# Designing a nanobody against a Streptomyces acyl carrier protein

The target was an acyl carrier protein from Streptomyces.

Target sequence: MATTRRETLEDLIHWRRDLPELRAALRRHTGPATVTFTRSHAAAALERTIAGLAIPSQLAAWTQAVHFEEDVDINDNDLDLLTQFLLELSTPELFTPVTLATCQHWLVRLRSTLDG

Starting nanobody, numbered sequentially along the chain: DVQLQESGGGSVQAGGSLTLSCTASGLESGRYSMGWYRQAPGKERELIATIFNKGSTAYKDSVQGRFIITRDNTGDNTKSTVTLQMNRLKPEDTAVYYCNTWDFYEDRDTWGQGTRVTVSS

All structures and binding outcomes here were computed, and none came from an assay.

## The loops facing target F68 and L87

Trial 1 changed S to I at position 56 (CDR2) and W to Y at position 102 (CDR3), giving a stronger predicted binder. Position 56 traded a hydrogen bond with target H67 for hydrophobic packing against target L87. Whereas W102 had only grazed target Q64, Y102 hydrogen-bonded to target R23 and rested on target F68. Either mutation could have helped, and both entered the working design.

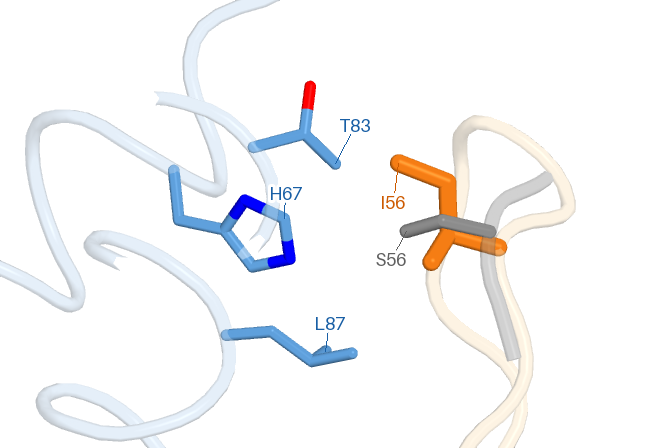
S to I at position 56 near target H67, T83 and L87, with the old side chain gray, the new one orange and target residues blue. These views use one predicted model apiece and draw its polar contacts as dashes; some don't hold up in repeat predictions, and the text doesn't count them.

Trial 2 changed R to Y at position 31 (CDR1) and A to L at position 58 (CDR2), which greatly weakened predicted binding. No reliable complex emerged. R31 had formed salt bridges with target E69 and E70, which neutral tyrosine cannot replace, and A58 had nestled against target L87 and F95.

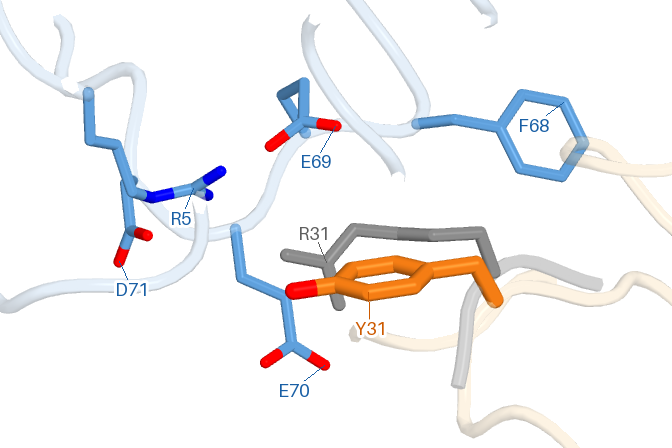
R to Y at position 31, overlaid on the earlier pose, near target F68, E69 and E70.

## CDR3 and the target arginines

Trial 3 changed A to Y at position 58 and Y to M at position 105 (CDR3), severely undermining the modelled interaction. Again the binding geometry was uncertain. Y105 had lain against target L26 and R27 and hydrogen-bonded to target E69. Methionine lacks that hydroxyl, while tyrosine may have crowded the space at 58.

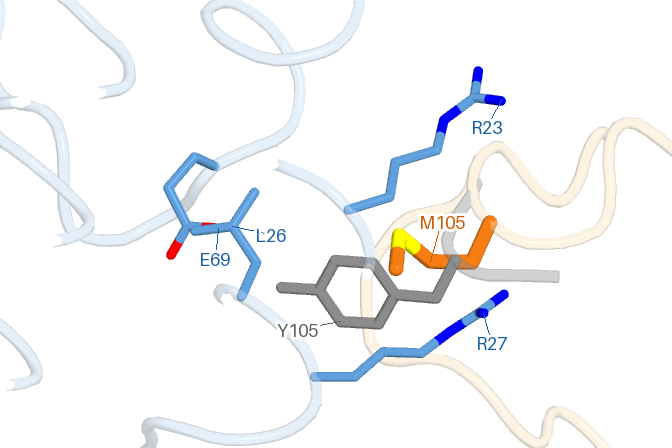
Y to M at position 105 near target L26, R27 and E69.

Trial 4 changed Y to K at position 105 and E to D at position 106, producing a much weaker predicted binder. K105 still met target R27 but lost target L26 and E69. The shorter D106 lost the salt bridge to R27, so this arginine probably suffered from gaining a positive neighbor and losing a negative partner.

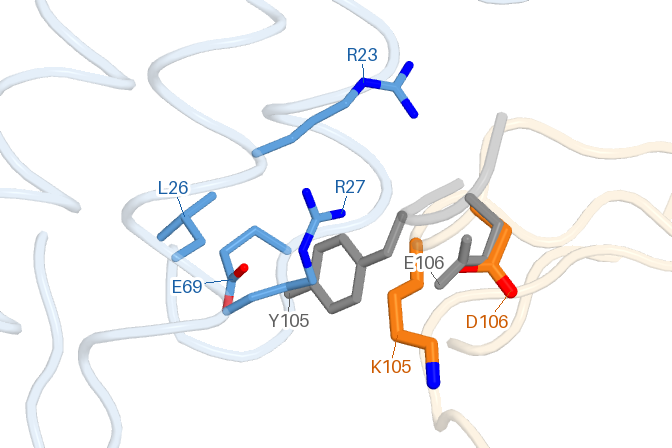
Y to K at position 105 and E to D at position 106 near target L26, R27 and E69.

Trial 5 changed Y to H at position 59 (CDR2) and Y to R at position 102, which weakened predicted binding. Position 59 remained marginal to target L94. R102 gave up the contacts with target R23 and F68, and binder F104 lost some packing, suggesting that Y102 helped seat the loop.

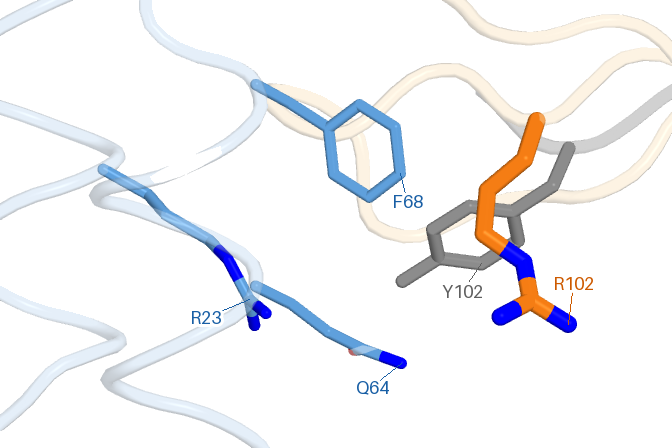
Y to R at position 102 near target R23, Q64 and F68.

## CDR1 and CDR2 along target H67 to F95

Trial 6 changed N to K at position 53 (CDR2) and A to L at position 58, undermining the computed interaction. K53 exchanged a hydrogen bond to the backbone of target F68 for a salt bridge with target E70. L58 added packing on target T91 and L94, but binder K60 lost its bond to the backbone of target E93. The new contacts apparently did not repay the losses.

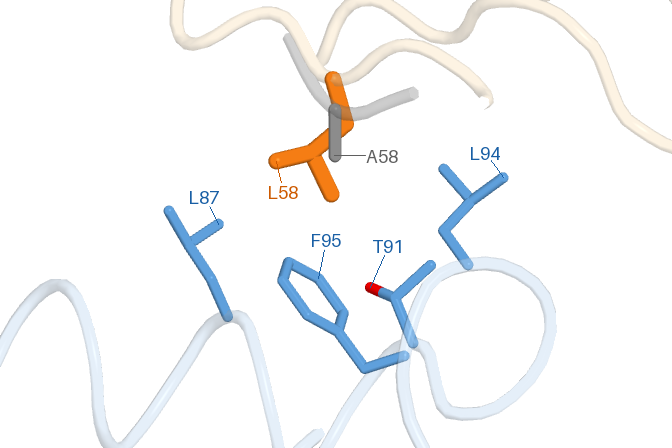
A to L at position 58 near target L87, T91, L94 and F95.

Trial 7 changed G to Y at position 30 (CDR1) and I to F at position 56, yielding a weaker predicted binder. Position 30 still only brushed target E70. F56 left target L87 for H67 and T83, perhaps because its ring fitted less well than the compact isoleucine.

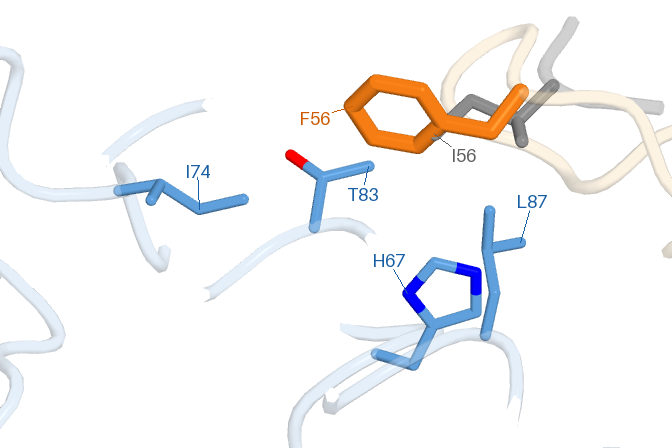
I to F at position 56 near target H67, T83 and L87.

Trial 8 changed F to W at position 52 (CDR2) and Y to I at position 105, which strengthened predicted binding. The broader W52 kept target H67, F68 and L87 and also reached T91. I105 retained packing on target L26 and R27, losing the hydrogen bond to target E69 but bonding to R27 through its backbone. Fuller nonpolar coverage may have helped. Both mutations joined the working design.

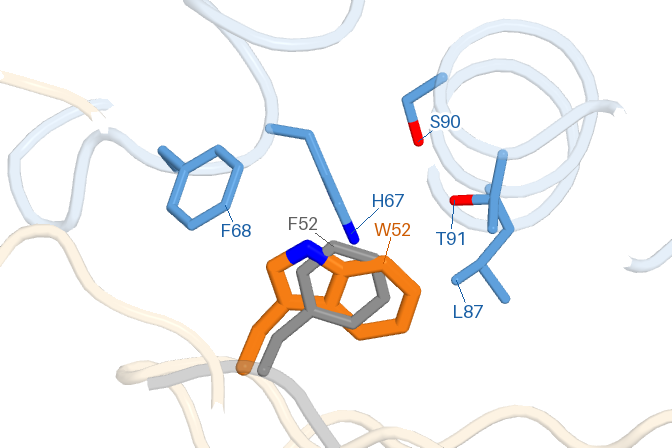
F to W at position 52 near target H67, F68, L87 and T91.

Trial 9 changed G to S at position 30 and Y to V at position 32, both in CDR1, reinforcing the modelled interaction. Their own contacts did not explain this: S30 had no lasting partner, and V32, like Y32, scarcely met target F68. Binder W52 gained target Q64 and S90, hinting at an indirect adjustment. Both mutations were carried forward.

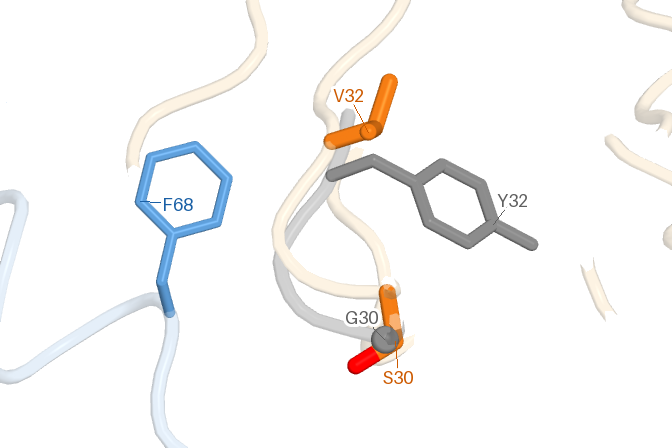
Y to V at position 32 and G to S at position 30, shown with target F68.

Trial 10 changed N to L at position 53 and I to F at position 56, giving a far weaker predicted binder. L53 leaned on target E70, but its nonpolar side chain could not bond to the backbone of target F68. F56 again left target L87, and binder K54 lost its bond to the backbone of target H67. CDR2 had probably lost its polar anchoring.

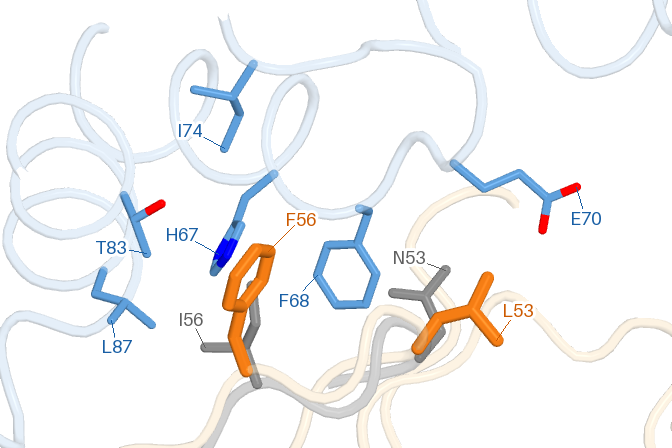
I to F at position 56 and N to L at position 53 near target H67, F68, E70 and L87.

## Position 104 and its neighbors

Trial 11 changed Y to W at position 59 and F to L at position 104 (CDR3), which sharply weakened predicted binding. Position 59 stayed peripheral. F104 had filled a site lined by target L19, R23, Q64, A65 and F68. The smaller leucine packed against only the last two, making underfilling the likelier cause.

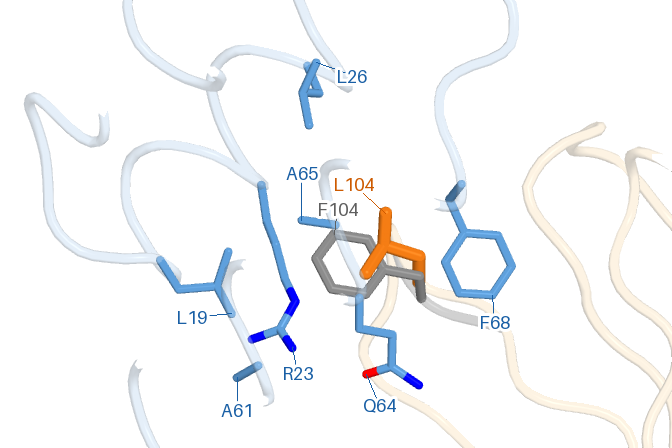
F to L at position 104 near target L19, R23, Q64, A65 and F68.

Trial 12 changed R to K at position 31 and F to Y at position 104, undermining the computed interaction. K31 preserved the salt bridge with target E69. Y104 kept most packing but lost target L19, and binder Y102 lost its bond to target R23. The added hydroxyl may have suited this site poorly.

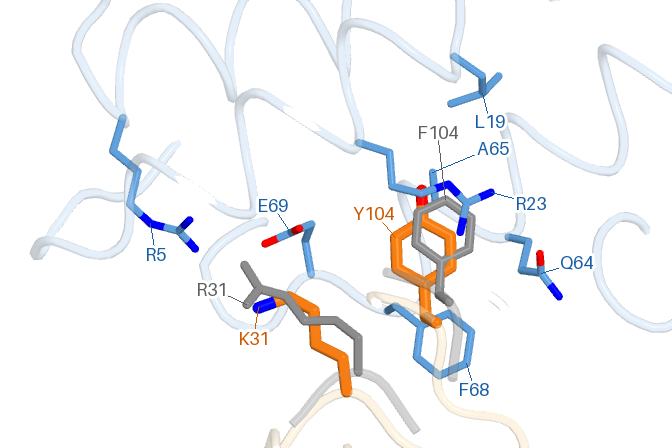
F to Y at position 104 and R to K at position 31 near target L19, R23, F68 and E69.

Trial 13 changed F to G at position 104 and I to E at position 105, producing a much weaker predicted binder. Lacking a side chain, G104 left the site nearly empty. E105 kept the backbone bond to target R27 but not the packing, and binder E106 lost its salt bridge there.

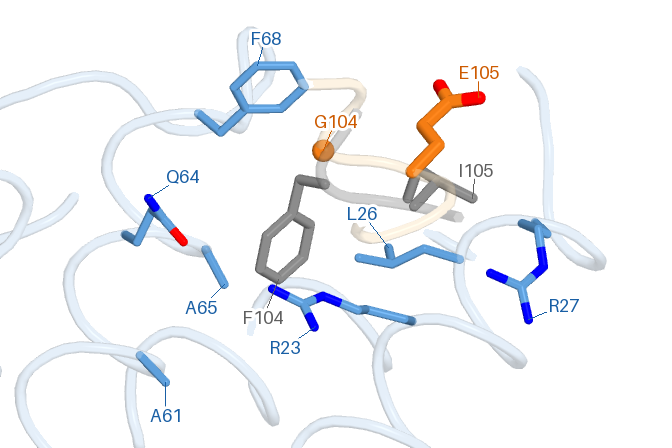
F to G at position 104 and I to E at position 105 near target R23, R27 and F68.

Trial 14 changed F to P at position 104 and I to E at position 105, which greatly weakened predicted binding. P104 packed only on target F68 and lost the backbone bond to target R23. E105 formed a salt bridge with target R27, apparently too little compensation.

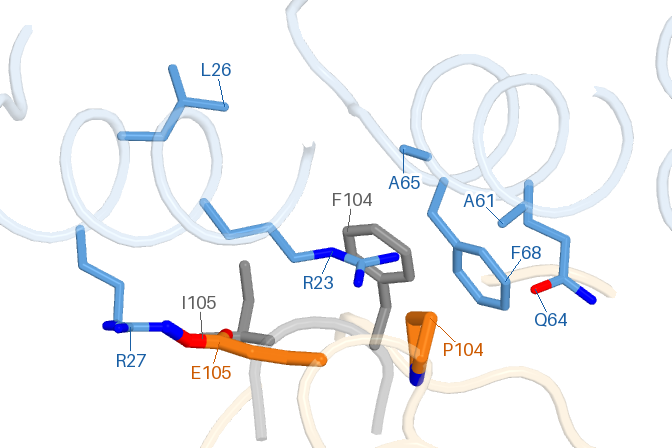
F to P at position 104 and I to E at position 105 near target R23, R27 and F68.

Trial 15 changed Y to N at position 102 and I to E at position 105, undermining the modelled interaction. N102 swapped target R23 and F68 for a hydrogen bond to Q64. E105 paired with target R27, but only as binder E106 let go. The milder decline suggested that losing F104 had weighed heavily in the preceding two trials.

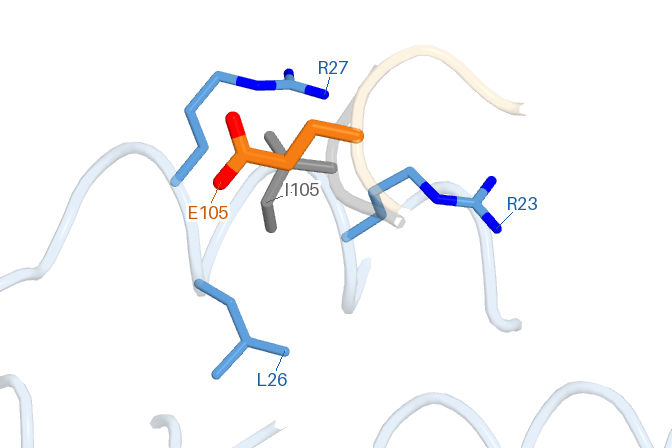
I to E at position 105 near target R23, L26 and R27.

Trial 16 changed A to G at position 58 and F to G at position 104, yielding a far weaker predicted binder. G58 lost the methyl group that had met target L87 and F95, and G104 merely skimmed target R23 and F68. Two hydrophobic contact points were thus stripped together.

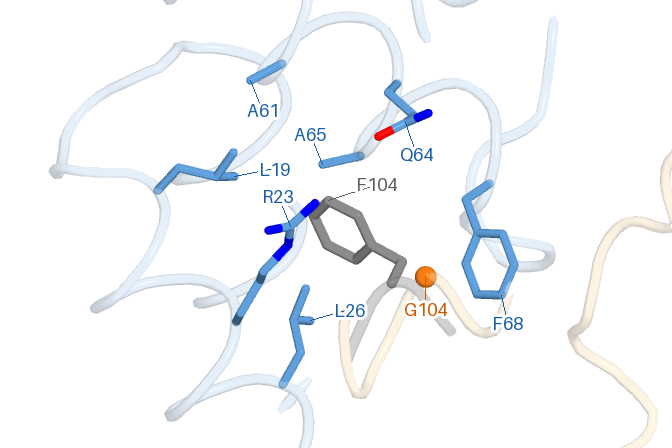
F to G at position 104 near target L19, R23, A65 and F68.

## The margins around target L94 and F68

Trial 17 changed T to Y at position 50 (CDR2) and Y to F at position 59, which sharply weakened predicted binding. Both positions hardly touched the target before or after, leaving the cause unclear. Binder W52 lost target Q64 and S90, so the bulkier Y50 may have disturbed it.

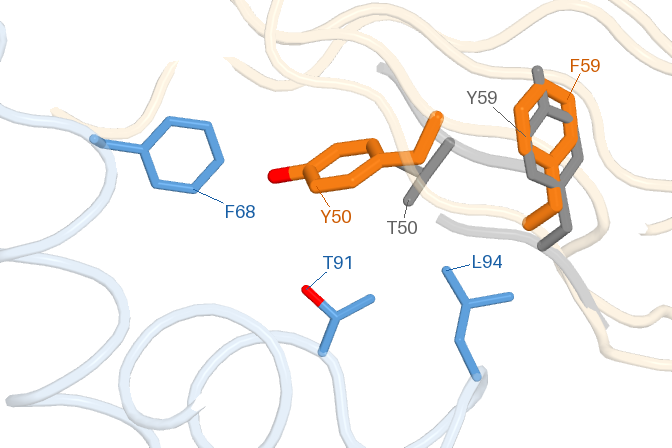
T to Y at position 50 and Y to F at position 59 near target F68, T91 and L94.

Trial 18 changed V to G at position 32 and F to Y at position 104, severely undermining the computed interaction. Y104 hydrogen-bonded to target E69 but lost packing on target L19, R23 and Q64. G32 lost a faint contact with target F68. Since Y104 had fared less badly in trial 12, glycine may also have loosened CDR1.

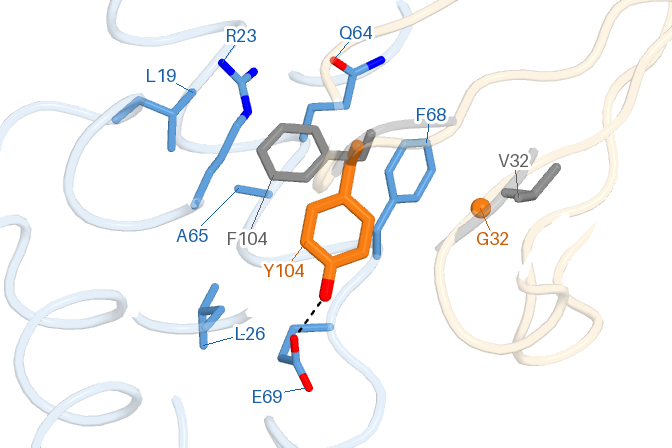
F to Y at position 104 and V to G at position 32 near target L19, R23, F68 and E69.

## What the target wants

The best design came from trial 9 and carried S30, V32, W52, I56, Y102 and I105. It was predicted to bind far better than the starting nanobody, with a confidently modelled interface.

Final sequence: DVQLQESGGGSVQAGGSLTLSCTASGLESSRVSMGWYRQAPGKERELIATIWNKGITAYKDSVQGRFIITRDNTGDNTKSTVTLQMNRLKPEDTAVYYCNTYDFIEDRDTWGQGTRVTVSS

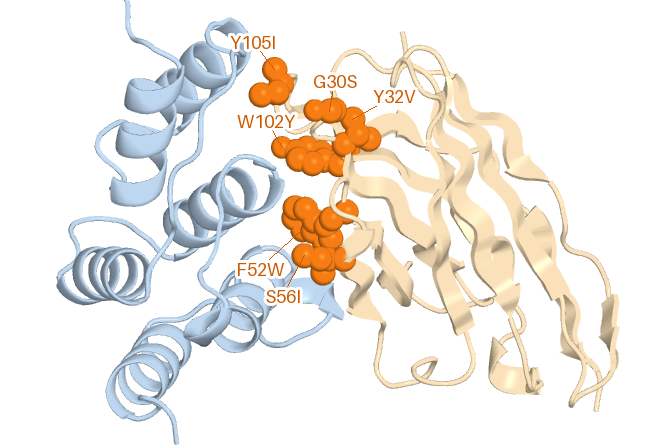
The final complex, with the target pale blue, the binder pale orange and side chains that differ from the start as orange spheres.

Because mutations came in pairs, individual preferences remained inferences. The predictions favored an aromatic core of binder W52, Y102 and F104 around target F68, with F104 also reaching target L19. Beside target L87, they favored a branched aliphatic residue at 56 and alanine at 58. Around this core, they favored N53 bonding to the target backbone, a positive residue at 31 facing target E69, and binder E106 and D107 pairing with target R27 and R23, next to a nonpolar I105.

The predictions disfavored shrinking F104 or adding a hydroxyl to it, losing the ring at 102, enlarging positions 50, 56 or 58, and placing a charge at 105. New salt bridges did not rescue designs that had given up core packing or backbone hydrogen bonds.